Nanobody variants against lipid A deacylase

The nanobody covers a patch of strands and adjoining loops on lipid A deacylase from Comamonadaceae. This surface is rich in aspartate and arginine, mixed with serine, glycine and proline. None of these binders has been made or assayed, so every structure and binding outcome is a computed prediction.

Target sequence: MLLSAFFAQRRPFALRTGGVLALLCLAGAQPALAQQPPAGAAADTPSVYLQAGRARGDTDGLTLGVTLPWRSFQHELWGGQLRGYWDVYVSRWSFDAAPGRSGHSTLLGVTPTLRYTPDQGRSPVFWEGGIGATYADKRYVTPDREFSTRFNFASHLGVGLQFGQRRQHELALRVQHVSNASIKKPNPGNNFVQLRYAMHF

Starting nanobody sequence: EVQLVESGGGVVQPGGSLRLSCAASGFLFFFFSMSWVRQAPGKGPEWVSDISSNGEYTYYADSVKGRFTISRDNSKNTLYLQMNSLRPEDTALYYCARWLKFLDIYDSSSQGTLVTVSS

The two are predicted to dock like this:
């Protein structure tokens, strides 16, 4: 039946999640320092997030990350508020590597991100973007594309919505481009469309 | 509930052709890569072919390359395998499977249809 054929094909799969999970658990274990966020809270408190995205060729990315706000960075712009944060994350890309086989790459990333919140920071809608760096445990190689480097730049633009009584929840739609900026060829880049759910604490 | 139901198996002489179909239901077929896998009597499962979610990328085992063609019709939620120039060693139970690349597993499969190639 299903089990006999299906599981005989299944490769043993060692998930490389233990170390990453431990780091995220430790980041979330700062109990005495949690602060109540003000309105527009993403700029003032850290968050933890989950994110999923897809690029061409059925390359899927799952991301777990944290945001760490820049406490002293706040500027008025066009009647709204401009703030910033560090986005620190781990992503796993899953793609076609060889015939009959998935390829996987685990990436660490750090991205300084600017967020614009209209209406003096009171709007539940925000826009954001950033340019940062990623480092992969192996190069991204598919039958029709390959990155020449394990170190790459990642840039993104996004729009999102805060909700909840303390605006502690966020949903964001993002586009992200990952490439080495033509420092080394080939450099085809990956363009992801991503959805992020974040929770501030 | 995910369901994969295949059809088109049978007995054929060497050099003949068969077309297998796999009807999918219970999930968004167009989001997933799909595979054909076969199991010959007394042997373990053997990967045959893969196709990407939009059909743009196809891959074949060396043993079937040039003879088999995988395709899909996302409007009909159906996966196909056209098998030409069949040989006795192609005799096997053929089944379709959904491929989860993130875990590198087949998380759902059909029950299988027998293809027998003999004179």
């Amino acid at each position: 039946m299903l089990l006999s054929a299906f599981f005989a094909q299944r490769r043993p799969f060692a998930l490389r999640t233990g170390g990453v999970l431990a780091l995220l658990c430790l980041a979330g274990a700062q109990p005495a320092l949690a602060q109540q966020p003000p309105a527009g809270a993403a700029a003032d408190t850290p968050s933890v997030y989950l994110q999923a995205g897809r690029a061409r060729g059925d390359t899927d990315g799952l991301t777990l990350g944290v945001t760490l706000p820049w406490r002293s960075f706040q500027h008025e712009l066009w009647g709204g508020q401009l703030r910033g944060y560090w986005d620190v994350y781990v992503s796993r890309w899953s793609f076609d590597a060889a015939p009959g086989r998935s390829g996987h790459s685990t990436l660490l990333g750090v991205t300084p991100t600017l967020r614009y919140t209209p209406d003096q920071g009171r709007s539940p809608v925000f826009w954001e973007g950033g340019i940062g760096a990623t480092y992969a445990d192996k190069r991204y190689v598919t039958p029709d594309r390959e990155f020449s480097t394990r170190f790459n730049f990642a840039s993104h633009l996004g729009v999102g919505l805060q909700f909840g009584q303390r605006r502690q929840h966020e949903l964001a739609l993002r586009v992200q481009h990952v490439s080495n900026a033509s420092i080394k060829k080939p450099n085809p880049g990956n363009n992801f469309v991503q959805l992020r759910y974040a929770m501030h604490f | 509930e995910v369901q994969l139901v295949e059809s088109g198996g049978g007995v054929v002489q060497p050099g003949g052709s068969l077309r297998l179909s796999c009807a999918a239901s219970g999930f968004l077929f167009f989001f997933f890569s799909m595979s054909w896998v076969r199991q010959a009597p007394g042997k373990g499962p053997e990967w045959v072919s893969d196709i990407s979610s939009n059909g743009e990328y196809t891959y074949y085992a060396d043993s079937v390359k040039g003879r088999f063609t995988i395709s899909r019709d996302n409007s009909k939620n159906t996966l196909y395998l056209q098998m030409n120039s069949l040989r006795p060693e192609d005799t096997a139970l053929y089944y379709c499977a959904r491929w989860l690349k993130f875990l590198d597993i087949y998380d759902s499969s059909s029950q299988g249809t027998l293809v027998t190639v003999s004179s």

Residues are numbered sequentially along each chain, without an antibody numbering scheme. Every swap is in the binder, and each mutant is built from and compared with the incumbent, the best design so far.

1. If the S52E/D104E mutant were made, would it lose grip on the target? Yes, its grip is predicted to loosen. In the starting design, binder S52 grazes target D58, while binder D104 rests against target S102 and hydrogen-bonds to it. The mutant has no reliable pose. A glutamate at 52 might repel target D58, and a longer acid at 104 might overshoot target S102, but the two effects cannot be separated.

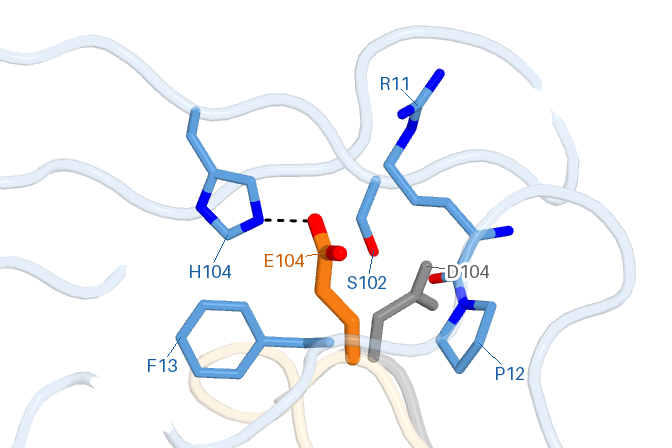
D104E beside target S102, H104 and F13, with the old side chain in gray, the new one in orange and target residues in blue. Only one of the repeated predictions is pictured each time, with dashes for its possible hydrogen bonds; the description keeps to bonds found in a majority of the models.

2. Is the interaction with the target likely to be reinforced by D104V? No, the prediction is that it is undermined. Valine's side chain cannot replace the hydrogen bond from binder D104 to target S102. That loss is a plausible cause, although the mutant cannot be placed with enough certainty to say what valine touches.

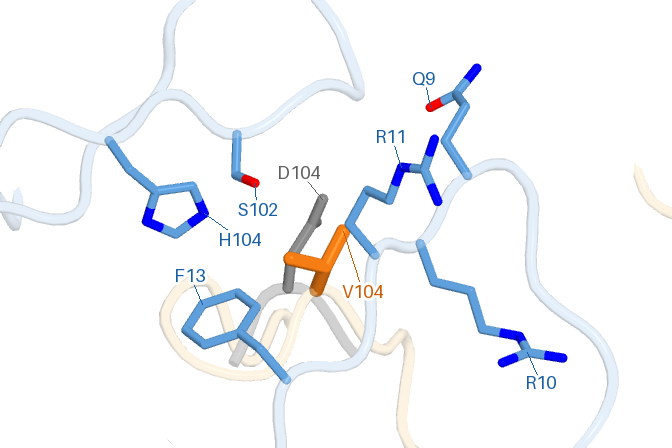
D104V, shown with target R11, F13, S102 and H104.

3. Is binding to the target diminished in the Y106A mutant? Yes, predicted binding is diminished. Binder Y106 lies against target F6, and alanine removes its aromatic ring. With no dependable pose for the mutant, it is unclear whether the ring matters for that contact or for supporting the binder's own loop.

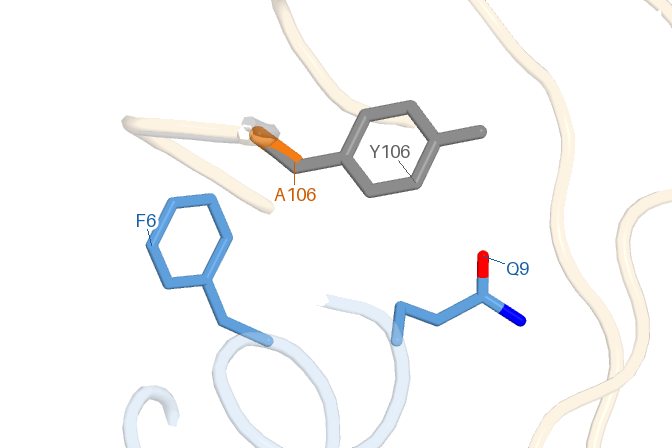
Y106A laid onto the earlier design's pose, near target F6 and Q9.

4. Would the K101R mutant bind the target more weakly than the incumbent, or more strongly? More weakly, according to the prediction. Binder K101 forms a salt bridge with target D96, lies against target D58 and F95, and hydrogen-bonds through its backbone to target S102. Arginine keeps the positive charge but yields no trustworthy pose, which suggests that its broad, flat tip fits this space less well.

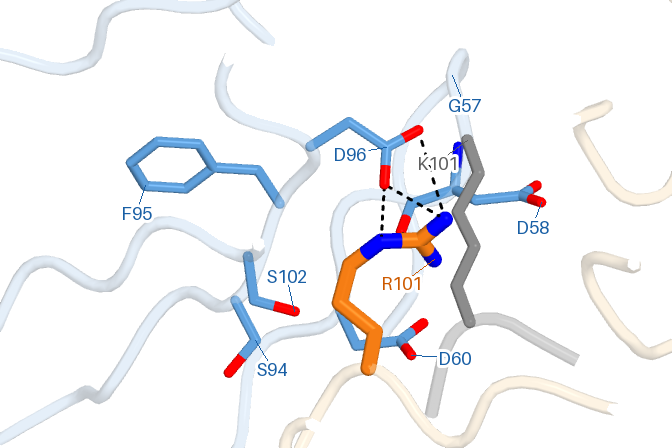
K101R among target D58, F95, D96 and S102.

5. What consequence does L103K have for binding to the target? Essentially none is predicted, and the starting design stays. Neither leucine nor lysine keeps a steady contact with the target here, which may be why such different side chains are tolerated. Neighboring binder F102 gains a backbone hydrogen bond to target H104, without evident benefit.

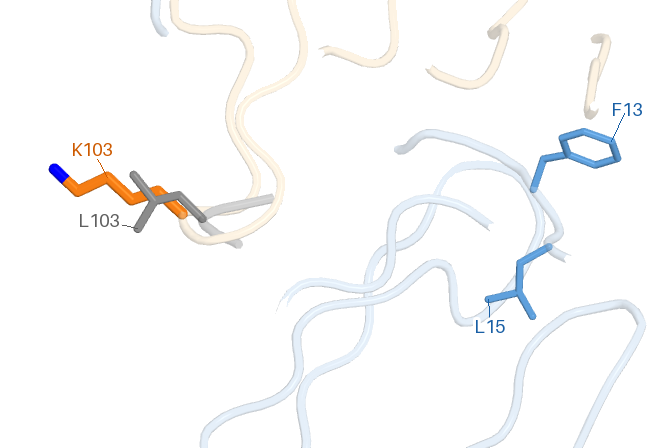
L103K, shown with target F13 and L15.

6. Would the binder lose grip on the target with K101N? Yes, its modelled grip loosens. Asparagine is short and neutral, so it cannot reproduce the lysine's salt bridge to target D96, and the mutant's pose is uncertain. Taken with the arginine result, this suggests that position 101 needs both positive charge and lysine's slender reach.

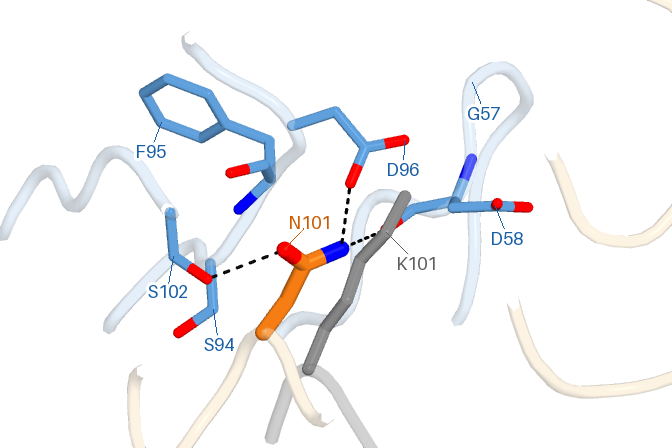
K101N among target G57, D58, D96 and S102.

7. Is I105K likely to reinforce the interaction? No, it is predicted to leave it about as it is. Neither side chain holds a lasting contact with the target. The binder shifts, bringing its K101 against target S94 and parting its Y106 from target F6. Losing that last contact carries no net cost here, so it may not be what explains the Y106A result.

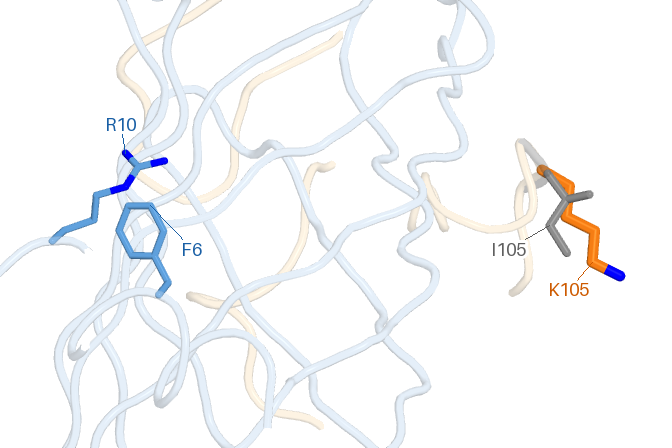
I105K, shown with target F6 and R10.

8. Is binding diminished in the I105Y mutant? No, computed binding is about the same. Where isoleucine has no steady partner, tyrosine settles against target F7 and A8 as the pose shifts. These added contacts near the target's N terminus seem to be worth little, and the starting design remains the incumbent.

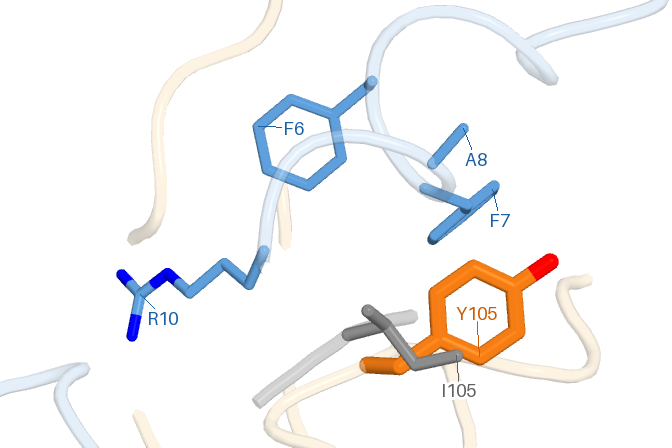
I105Y beside target F6, F7, A8 and R10.

9. Would the S52T mutant bind more weakly than the incumbent, or more strongly? Far more strongly, by prediction, and it becomes the incumbent. Serine only brushes target D58, whereas threonine fits against both target G57 and D58. Nearby, binder E56 now presses on target R56, and binder Y59 gains a hydrogen bond to target D144. Threonine keeps the hydroxyl and adds a methyl group, which probably fills a small gap beside the glycine and helps seat the surrounding residues.

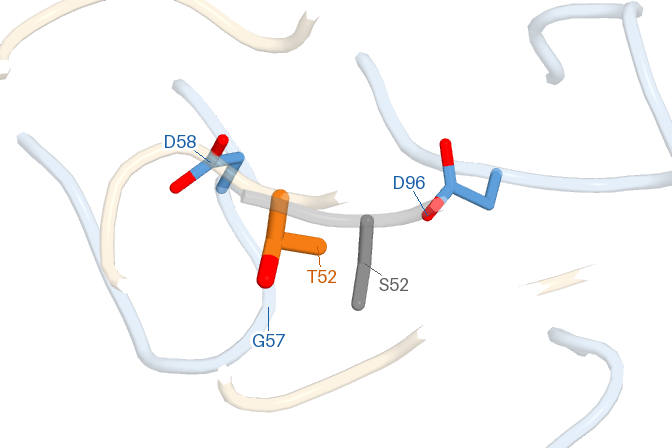
S52T beside target G57, D58 and D96.

10. What does K101N do to binding now that the binder carries T52? Predicted binding becomes far weaker, so lysine stays. In the incumbent, binder K101 pairs with target D96, lies against target D58, and hydrogen-bonds to the backbone of target G57, while its own backbone bonds to target S102. The asparagine mutant again has no reliable pose. Closer packing at 52 apparently cannot substitute for this network.

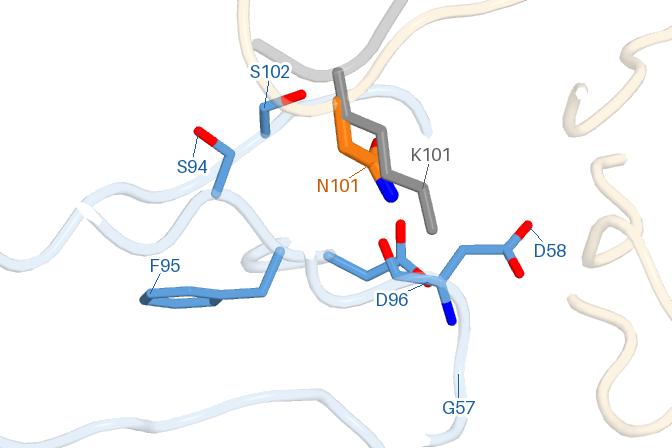
K101N laid onto the earlier design's pose, among target G57, D58, D96 and S102.

11. If the E56D mutant were made, would it lose grip on the target? No, its grip is expected to stay about the same, and the incumbent is kept. Binder E56 lies along target R56 and forms a salt bridge with it, while the shorter aspartate only skims target R56 and G57. The close pairing thus seems dispensable, perhaps because a negative charge remains near the arginine.

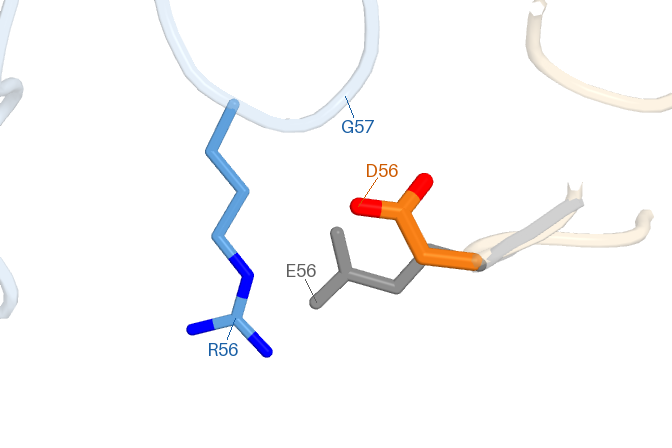
E56D beside target R56 and G57.

12. Is the interaction likely to be reinforced by Y57F/L103F? Yes, it is predicted to be reinforced, and both swaps are carried forward. Binder Y57 hydrogen-bonds to target R56 and rests on target G57 and D144. Phenylalanine gives up the hydrogen bond and packs against all three. Binder L103 touches target F13 and L15 in the S52T design, whereas F103 has no steady contact. The ring's fit at 57 is an appealing explanation, but neither swap is tested alone.

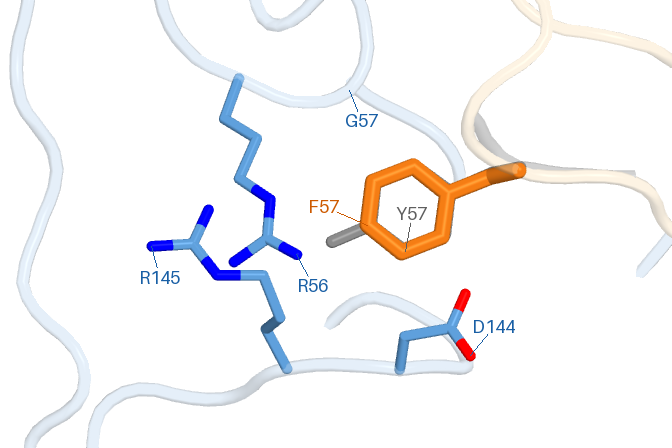
Y57F among target R56, G57, D144 and R145.

13. Is binding diminished in the D50R/F57Y mutant? Yes, modelled binding is diminished, and neither swap is kept. Binder D50 hardly reaches target G100, while R50 meets target D96 in a salt bridge. Tyrosine at 57 keeps the ring's contacts and restores the hydrogen bond to target R56. As the pose shifts, binder K101 loses its links to target D96, G57 and F95. It instead touches target S94 and pairs with target D60, close to the like charge of target R54. The new arginine may be displacing the lysine from its partner, though the tyrosine could also contribute.

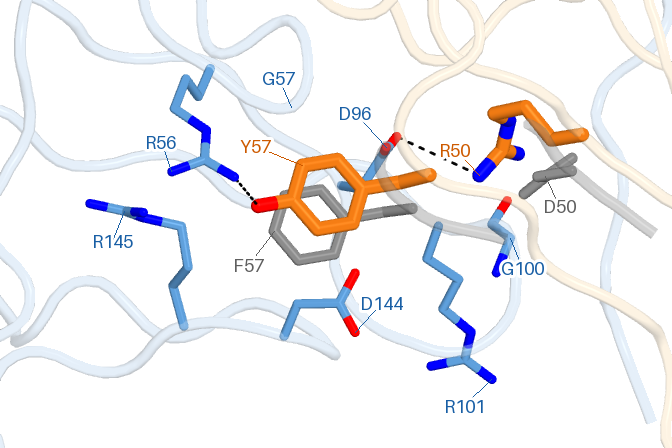
D50R and F57Y, shown with target R56, D96, G100 and D144.

14. Would the Y59H mutant bind more weakly than the incumbent, or more strongly? More strongly, as computed, and it takes over as the incumbent. Like tyrosine, histidine sits against target D96, P143 and D144 and hydrogen-bonds to the last of these. The pose shifts, and binder K101 parts from target F95. A smaller polar ring may suit this acidic patch, but the contacts themselves do not explain the gain.

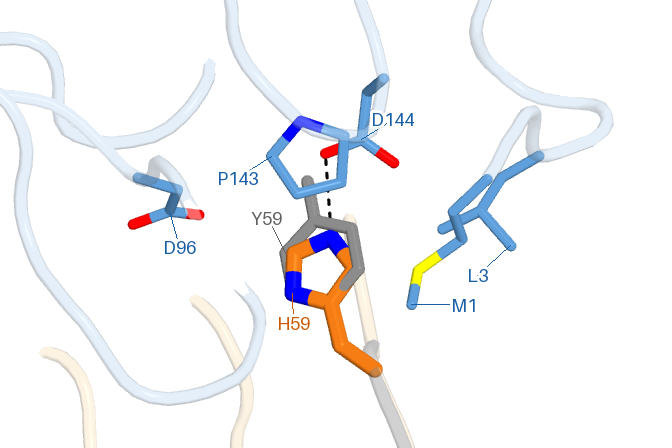
Y59H near target D96, P143 and D144, with the old binder laid onto the new pose.

15. What consequence does T52S/F57Y have for binding? Binding is predicted to become weaker, so the incumbent stands. Serine gives up threonine's snug contact with target G57 and D58, keeping only a light touch on the aspartate. Tyrosine retains the ring's packing and adds a hydrogen bond to target R56. The pose shifts, and binder E1 gains a salt bridge to target R16. The missing methyl group is a likely contributor, given the effect of S52T alone, while the tyrosine's share is unknown.

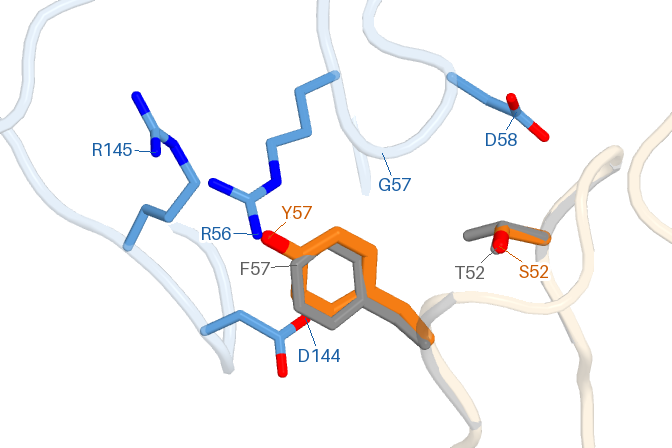
T52S and F57Y near target R56, G57, D58 and D144, with the old binder laid onto the new pose.

16. Would the binder lose grip on the target with E56Y? Yes, a looser grip is predicted, and glutamate stays. Tyrosine still lies against target R56 but cannot form the salt bridge. In the shifted pose, binder F57 loses contact with that arginine, while binder P45 meets target F6 and binder Y106 hydrogen-bonds to the backbone of target G100. Since aspartate is tolerated at 56, the cost probably comes from the lost charge, the added bulk or both.

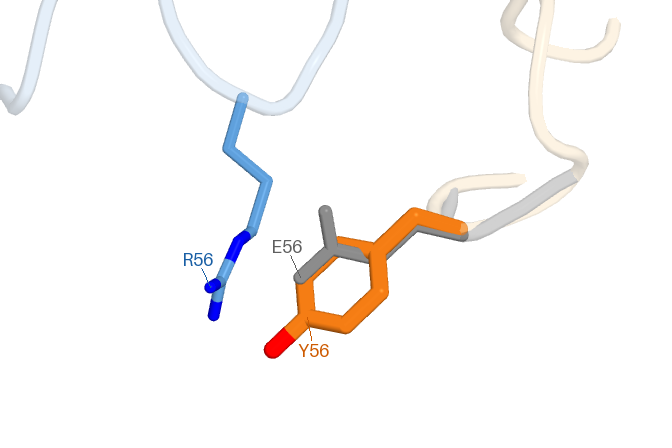
E56Y beside target R56, with the old binder laid onto the new pose.

17. Is S33A likely to reinforce the interaction? No, it is expected to undermine it, and serine stays. Binder S33 hydrogen-bonds to target D58, which alanine, lacking the hydroxyl, only grazes. The pose shifts, with binder K101 regaining target F95 and binder Y106 resting on target G100 and bonding to its backbone. These additions apparently do not repay the loss of a polar partner for the aspartate.

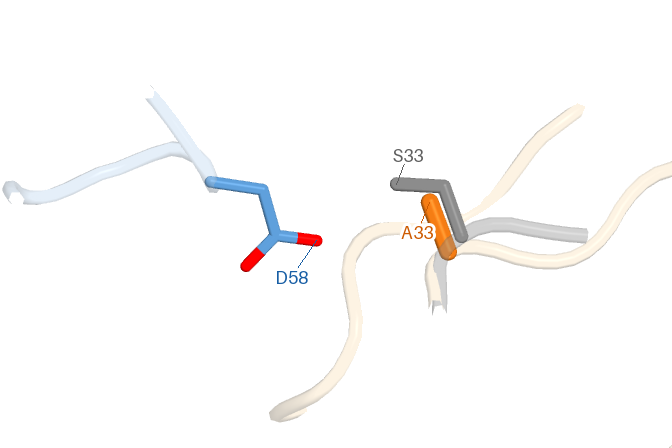
S33A beside target D58.

18. Is binding diminished in the W99E mutant? Yes, predicted binding is greatly diminished. Binder W99 spreads across target D96, G100, R101 and S102 and hydrogen-bonds to the serine. Glutamate loses this coverage and puts a negative charge near target D96. The binder shifts, breaking the hydrogen bonds from its K101 to target G57 and S102 and from its F102 to target H104. New contacts link binder S53 to target R54, and binder K101 to target D58 and F95, but lost packing and charge repulsion probably outweigh them.

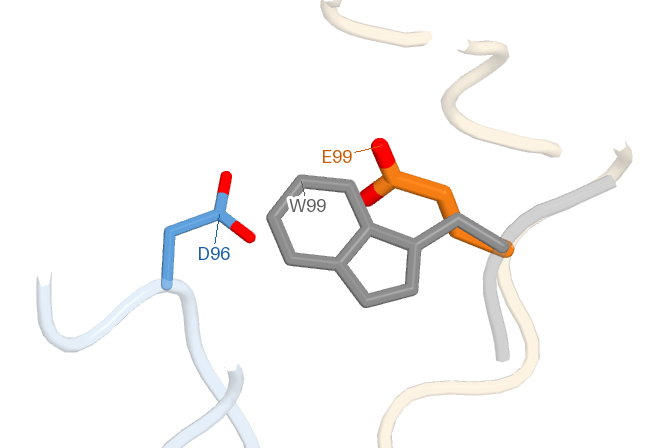
W99E beside target D96, with the old binder laid onto the new pose.

The best design overall is mutant 14, which carries S52T/Y57F/Y59H/L103F. It is predicted to bind far better than the starting design, and its interface is modelled with confidence.

Final nanobody sequence: EVQLVESGGGVVQPGGSLRLSCAASGFLFFFFSMSWVRQAPGKGPEWVSDITSNGEFTHYADSVKGRFTISRDNSKNTLYLQMNSLRPEDTALYYCARWLKFFDIYDSSSQGTLVTVSS

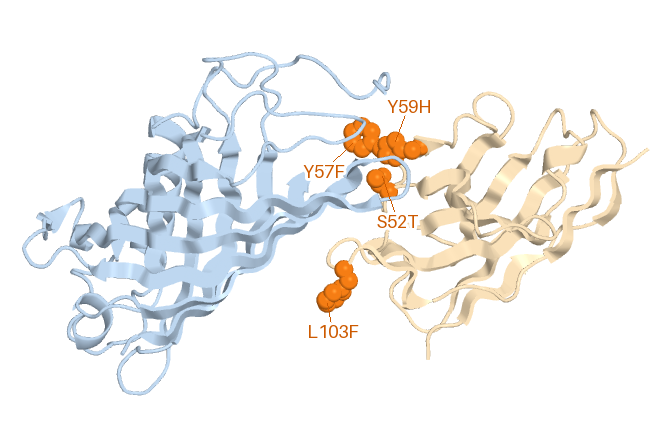
The whole final complex, with the target in pale blue, the binder in pale orange and the side chains that differ from the start as orange spheres.

The predictions favor a binder that fits closely around target G57 and D58 and the stretch from target D96 to S102. At the first site, binder position 52 does best with threonine, and position 33 with a hydroxyl that can bond to target D58, as binder S53 also does. At the second, they favor a broad tryptophan at binder 99, a lysine at 101 reaching target D96, and an aspartate at 104, which bonds to target S102 and pairs with target R101 in the final design.

Around target R56 and D144, the predictions favor an acid of either length at binder 56 and histidine at 59. Phenylalanine fits at 57, although its benefit is never isolated. Binder positions 103 and 105 tolerate varied side chains and seem to carry little of the interface.

The swaps to avoid, on these predictions, are those that replace binder K101, even with arginine, put an acid in place of W99 or valine in place of D104, trim S33 or Y106 to alanine, or set a tyrosine at 56. Glutamate at 52 and arginine at 50 are also suspect, though each appears only alongside another swap. A new contact is best judged together with whatever it displaces.